# Fitting a helical minibinder to a DUF2288 protein

The target is a DUF2288 domain-containing protein from Gammaproteobacteria: MTTCPIPSRPAPCWIESRVRRKAEVTRVAPDTDVSLDDLLNAQTGRIGWPELARHFARGAVIVVRPGQDLVAVAKCLVEDRESQLSEWFESGHIRRAQDEDARLWQEADAEFWAVVVAPWVLVQER

The starting design is a 69-residue minibinder: SEERREELRDRLALARKQYENDLKEYEELLERIAREGGSEEALRRARTMKRTLKIQRLIMRQIQREIDA

This is the structural model for those sequences.
Amino acid sequence: MTTCPIPSRPAPCWIESRVRRKAEVTRVAPDTDVSLDDLLNAQTGRIGWPELARHFARGAVIVVRPGQDLVAVAKCLVEDRESQLSEWFESGHIRRAQDEDARLWQEADAEFWAVVVAPWVLVQER
Amino acid sequence: SEERREELRDRLALARKQYENDLKEYEELLERIAREGGSEEALRRARTMKRTLKIQRLIMRQIQREIDA
Repeated sequence: MTTCPIPSRPAPCWIESRVRRKAEVTRVAPDTDVSLDDLLNAQTGRIGWPELARHFARGAVIVVRPGQDLVAVAKCLVEDRESQLSEWFESGHIRRAQDEDARLWQEADAEFWAVVVAPWVLVQER
Repeated sequence: SEERREELRDRLALARKQYENDLKEYEELLERIAREGGSEEALRRARTMKRTLKIQRLIMRQIQREIDA
């Protein structure tokens, strides 16, 4: 199911390239020597189920398997490394949270390490 | 089992519908940017929507793989 309908009147590819390039300049012009790894580690936080539930309700929660480096996954999302992300979905290292997860997490009052790469919230159970 | 496979088909249908709605919104945004020029906010929103669509495609592909297993 990799089929994605091509829009009949999409903006030309050169417009998407300009959009991507311009956004990159305005977003990732850091004023410090902090690496992307350091920024993502610093942005990793704790979240409990009550707060996570609203992100789950909008379908934005991606679960990272224990043992997989949460920051490494976040970095791949930021860097748009599609083949690596595809491989991790295929192998089960990452997956979208399901209703079964939500029920179990609520019962356990689960807590997570979380990293936000908008609109996605990556979580790993503590 | 057939019950699990039916659940997966329901999940895929929901994911596909959400993807199609978001794709339409993305196409409309790109067309507006091409016609009127892109404000900084419009460009940022386009980048976010593109990322969302990409991940949704990967999720649908995984659901289909589970159905086929």

The site combines a hydrophobic patch, including target L85 and F89 in a helix and V117 and W120 in strands, with charged neighbours such as target D80, E82, E90 and R96. The binder's second helix lies across it, presenting R51, K54, I55, L58 and I59, while the first helix reaches target Q98 and E100 through R11.

All structures and effects on binding described here are computed, not measured. Each candidate makes substitutions in the working design, the best binder up to that point. Residues belong to the binder unless marked as the target's.

## The hydrophobic patch and its surroundings

What happens when L58E and R61E put two acids on the second helix? Predicted binding is reduced. L58 rests against target L85, S86 and F89, whereas R61 only grazes target S86, and the candidate cannot be placed reliably on the target. A charge facing hydrophobic side chains is a plausible cause, though the substitutions are not separated.

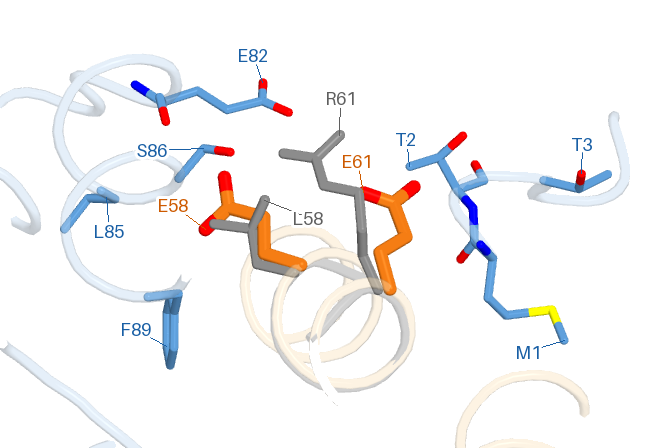
L58E and R61E are overlaid on the earlier pose, with old side chains gray, new ones orange, and target residues including L85, S86 and F89 blue. Throughout, dashed lines are the polar contacts of just the one model drawn; the text counts only contacts that most of the models share.

How does L58E fare when paired with R51K? This candidate also underperforms in silico, with no dependable binding geometry. R51 lies against target V117 and hydrogen-bonds to the backbone of target A118. Lysine keeps the charge but lacks arginine's flat group of hydrogen-bond donors; still, L58E could account for the loss by itself.

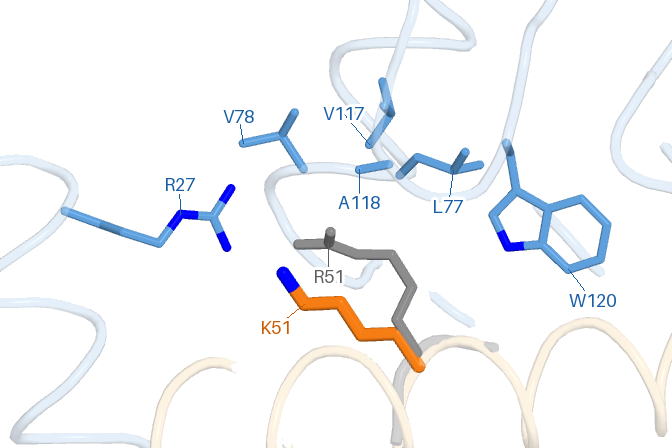
R51K is overlaid on the earlier pose near target L77, V117, A118 and W120.

Does shortening an acid on the first helix, E25D, make a difference? Predicted binding is essentially unchanged, and the substitution is not kept. Neither side chain holds a steady contact with the target, although the binder shifts and R51 loses its contact with target V117.

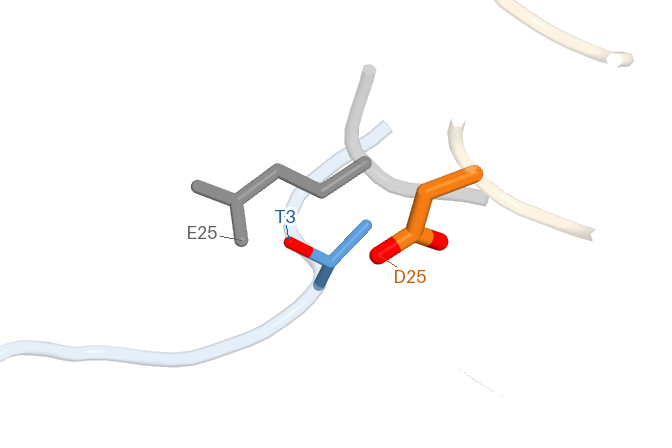
E25D is shown with target T3.

What does an aromatic ring do on the second helix, as in Q56F? It is expected to hurt. Q56 sits against target W120, which might seem a natural partner for phenylalanine, yet the candidate's placement becomes uncertain. The rigid ring may not fit where the flexible glutamine does.

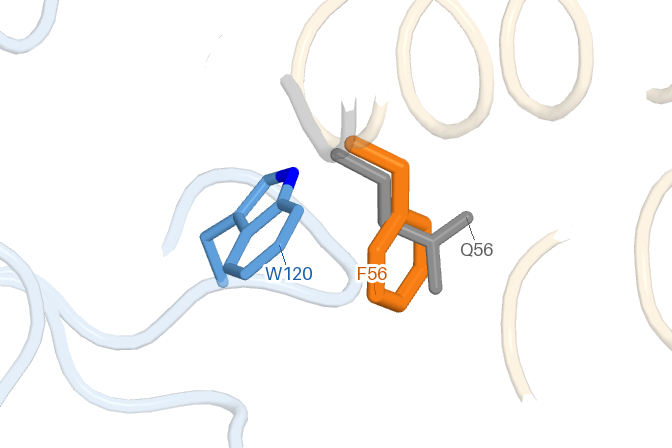
Q56F is shown beside target W120.

And what of Q62M, farther along that helix? It comes out behind in the prediction. Q62 only brushes target F89 and E90, but with methionine no reliable complex emerges. Such light contacts do not explain the loss.

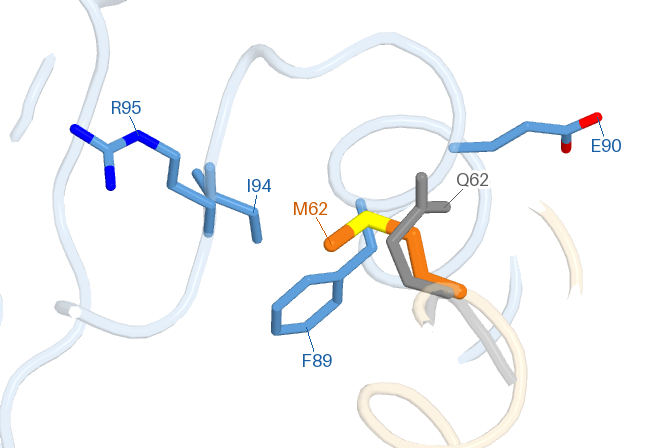
Q62M is overlaid on the earlier pose near target F89, E90, I94 and R95.

How does the patch respond to I55Q with I59Y? Predicted binding is weaker. I55 contacts target W120, and I59 nestles among target F89, R96 and W120; the candidate has no trustworthy pose to compare. Added polarity at 55, added bulk at 59, or both may disturb this largely nonpolar fit.

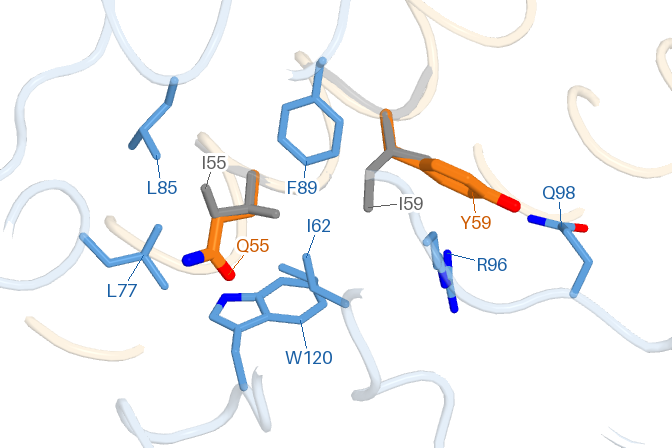
I55Q and I59Y are overlaid on the earlier pose near target L77, F89, R96 and W120.

What follows from exchanging basic residues on both helices, K24R and R61K? Predicted binding stays about level, so the starting sequence remains the working design. Position 24 has no lasting target contact with either side chain. The pose moves and position 61 gives up its faint touch on target S86, apparently at little cost.

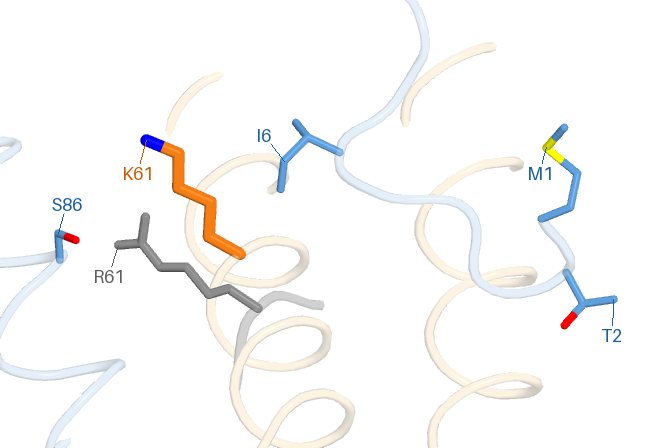
R61K is shown with target M1, T2, I6 and S86.

## Around target D80, E82 and W120

What do T48E and K54M do together on the second helix? Predicted binding is greatly improved, and both enter the working design. T48 only skims target A118 and P119, whereas E48 settles against target A118. M54 gives up lysine's salt bridge to target D80 but still touches target D80 and E82 and now reaches target L85, a suitable partner for a nonpolar chain.

The binder also moves. R51 takes up a salt bridge with target D80, R57 forms one with target E82, and T52 passes from target P119 to target W120, which I59 leaves. The gain may come from better packing and rearranged charge pairs, but neither substitution can be credited alone.

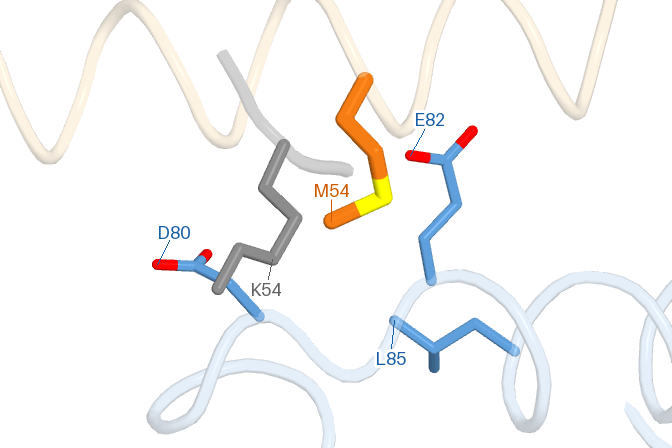
K54M is shown with target D80, E82 and L85.

How does the same helix take the aromatic pair T52F and R65Y? The candidate underperforms in silico. In a shifted pose, F52 keeps threonine's contact with target W120 and adds target P119, while Y65 stays against target E90 and adds a hydrogen bond to it. Crowding at 52 or the loss of positive charge near that acid might outweigh these additions.

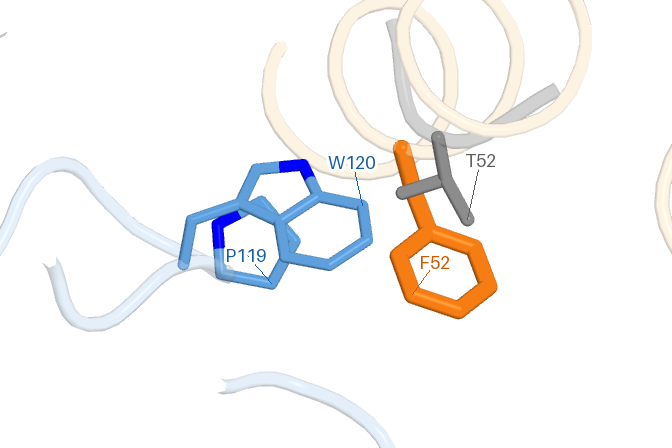
T52F is shown beside target P119 and W120.

Does reversing a charge earlier in the helix, R45E, matter? Predicted binding is about the same, and R45 stays. Neither residue engages the target steadily. The binder shifts and R61 gains a salt bridge with target E82, without evident benefit.

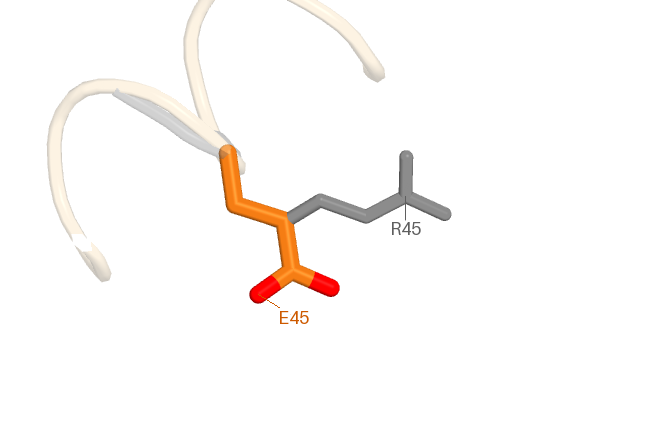
R45E is shown with the old binder overlaid on the new pose and no target residue close enough to draw.

What if T52G removes a side chain altogether? Predicted binding is stronger, and the glycine is carried forward. T52 leans on target W120, whereas G52 has only glancing contact with target P119 and W120, and Q56 now comes against that tryptophan. Glycine usually destabilizes a helix, but here it may let the helix sit more comfortably on the target. That reading also fits the setback with the candidate containing F52.

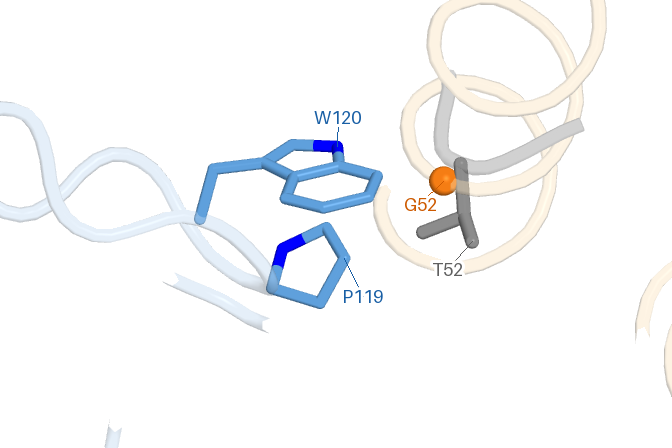
T52G is shown beside target P119 and W120.

How do R51E and Q62E affect this new working design? Predicted binding is sharply reduced, and the binder can no longer be placed with confidence. R51 hydrogen-bonds to the backbone of target L77 and A118 and lies among target L77, V117, P119 and W120, while Q62 scarcely meets target F89 and E90. Glutamate cannot donate those hydrogen bonds and would sit near acidic target D80. Position 62 may contribute too, given the result for Q62M.

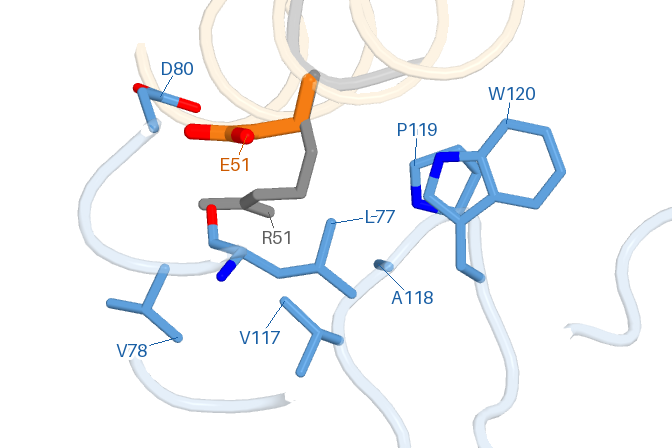
R51E is overlaid on the earlier pose among target L77, D80, V117, A118 and W120.

What does M54Y bring to the acidic edge of the patch? It comes out behind in the prediction. M54 touches target E82 and L85; tyrosine keeps both and adds packing and a hydrogen bond with target D80. However, R57 loses its salt bridge to target E82, so the ring may gain its contacts at a neighbour's expense.

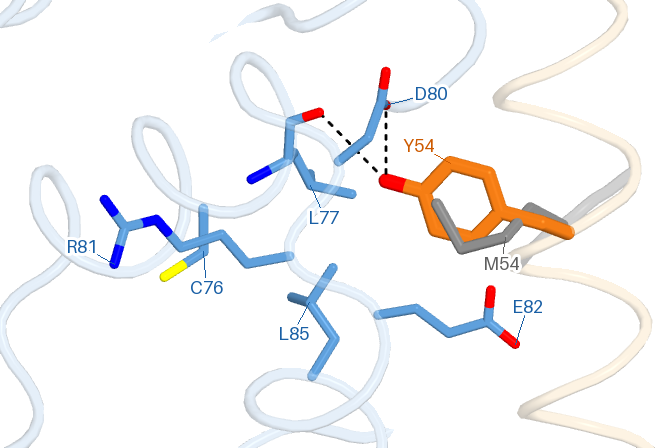
M54Y is shown near target D80, E82 and L85, with the old binder overlaid on the new pose.

How does a larger hydrophobic residue, L58F, fare one turn along? Predicted binding is much weaker. Leucine and phenylalanine both contact target E82, L85, S86 and F89, so the partners alone do not explain the drop. Shape may be the issue, with a broad, flat ring fitting less well than leucine's forked tip.

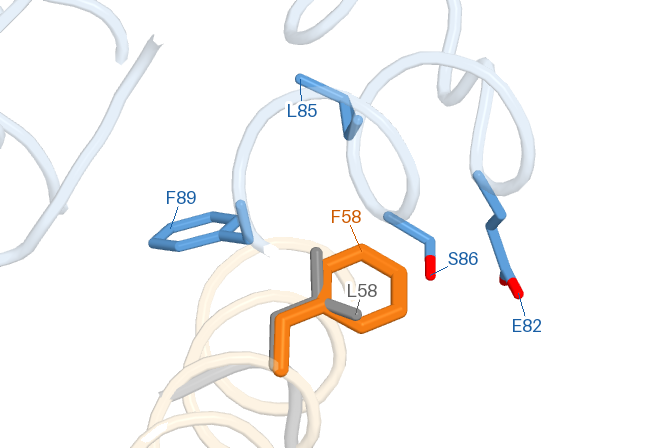
L58F is shown with target E82, L85, S86 and F89, the old binder overlaid on the new pose.

## From target R96 across the patch

What comes of R11E and E25D together on the first helix? The candidate outperforms the working design in silico and replaces it. R11 rests on target Q98, whereas E11 lies against target R96 and forms a salt bridge with it. As the pose shifts, R4 hydrogen-bonds to target Q98, though it also nears the like charge of target R96, and R51 gains a backbone hydrogen bond with target W120. Position 25 still has no steady contact, and E25D alone was neutral in the starting design, so the new charge pair is the likelier explanation.

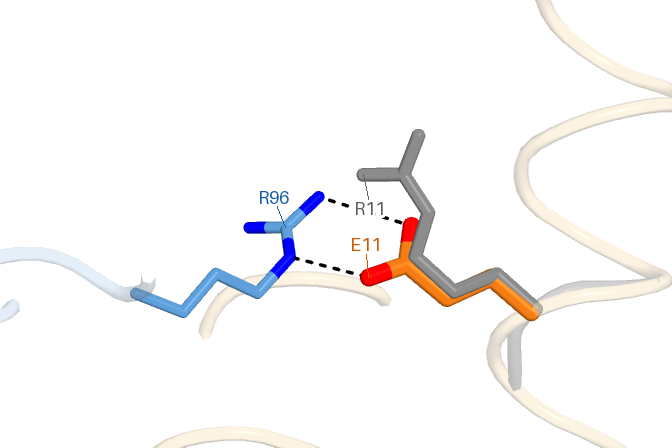
R11E is shown beside target R96, with the old binder overlaid on the new pose.

What about K17E on the first helix with I55F on the second? This candidate falls far behind in the prediction. Position 17 has no stable target contact either way. I55 meets target L77, F89 and W120, and F55 extends to target I62, L85 and I94 as well. The binder shifts, bringing Q62 against target F89 and R65 into a salt bridge with target E90, but R51 loses its hydrogen bond to the backbone of target L77 and Q56 leaves target W120. The ring may wedge the helix out of position, although K17E cannot be excluded.

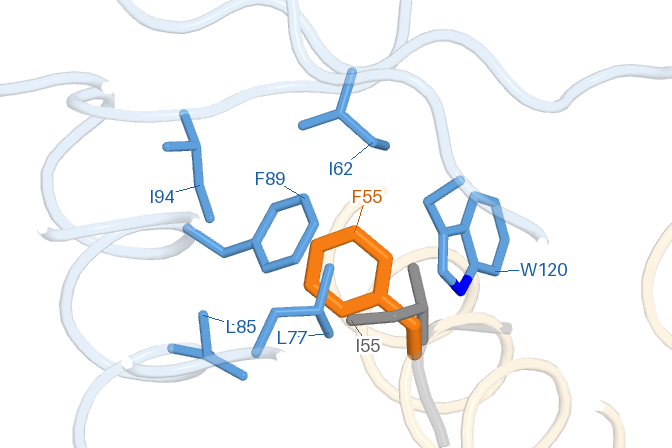
I55F is shown among target I62, L77, L85, F89, I94 and W120, with the old binder overlaid on the new pose.

Where does D25F combined with L58I lead? Predicted binding is reduced. Position 25 remains without a steady partner, and I58 touches target E82, L85, S86 and F89 just as leucine does. In the altered pose M54 reaches target D80, but E11 packs less against target R96, and R4 leaves both that arginine and its hydrogen bond with target Q98. Isoleucine branches nearer the backbone and may seat the helix differently, though its effect is not isolated.

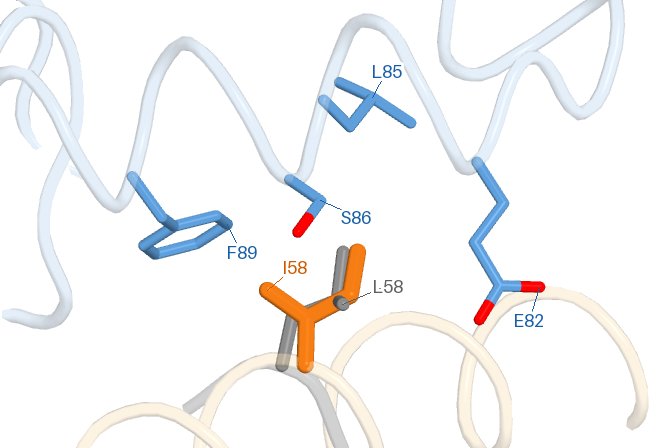
L58I is shown with target E82, L85, S86 and F89.

What does another acid on the first helix, A15D, do? Predicted binding is essentially unchanged, and alanine is retained. A15 has no steady contact, whereas D15 forms a salt bridge with target R96. Meanwhile the binder shifts, E11 loses its packing against that arginine, and R4 moves away from target R96 and Q98. The new interaction may simply replace existing ones.

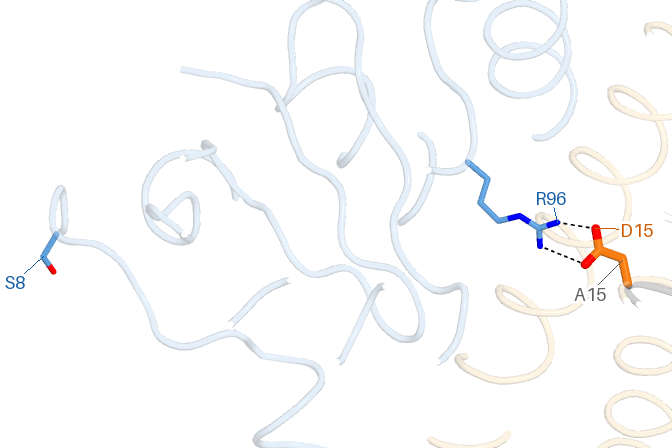
A15D is shown with target S8 and R96.

How does an aromatic residue on each helix, E20Y and E48W, play out? The candidate comes out about even in the prediction and is not adopted. Unlike E20, Y20 reaches target P7, while W48 rests on target A118 as glutamate does. Y19 and M60 also gain contact with target P7, and R61 with target I6. These additions near the target's N terminus appear to offer little net benefit.

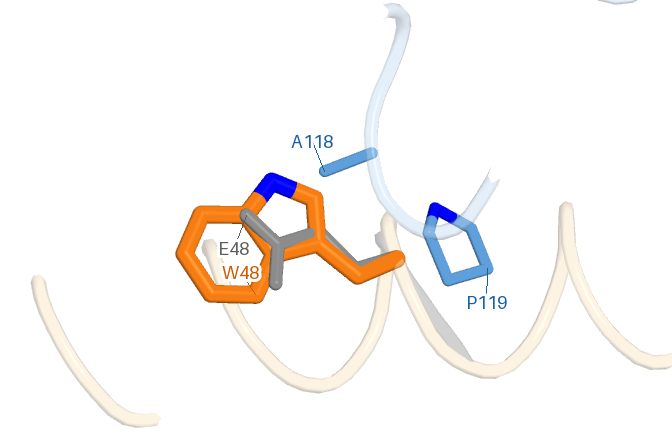
E48W is shown near target A118 and P119, with the old binder overlaid on the new pose.

## The interface as a whole

The best design overall carries R11E, E25D, T48E, T52G and K54M: SEERREELRDELALARKQYENDLKDYEELLERIAREGGSEEALRRAREMKRGLMIQRLIMRQIQREIDA

Its predicted binding is far stronger than that of the starting design, and its interface is modelled with confidence.

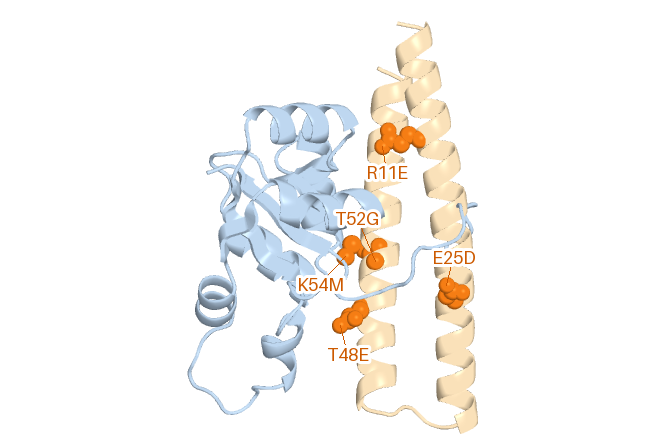
The final complex shows the target in pale blue, the binder in pale orange, and side chains that differ from the start as orange spheres.

The predictions favor a second helix with moderately sized nonpolar side chains on the hydrophobic patch: M54 against target E82 and L85, I55 against target L77, F89 and W120, L58 against target L85, S86 and F89, and I59 against target F89, R96 and W120. Beside target W120, they favor glycine at 52 and glutamine at 56.

Around that core, the favored design matches the target's polar groups. R51 bonds to the backbone of target L77 and A118 and pairs with target D80, and R57 pairs with target E82. Target R96 receives salt bridges from E11 and E66 and hydrogen bonds from Q62.

The predictions argue against the aromatic replacements tried at 54, 56 and 58, and against methionine at 62. Less certainly, because these came in pairs, they disfavor acids at 51 and 58, rings at 52, 55 and 59, glutamine at 55 and isoleucine at 58. Extra contacts alone are a poor guide on this target, where the predictions favor a compact nonpolar face bordered by complementary charges.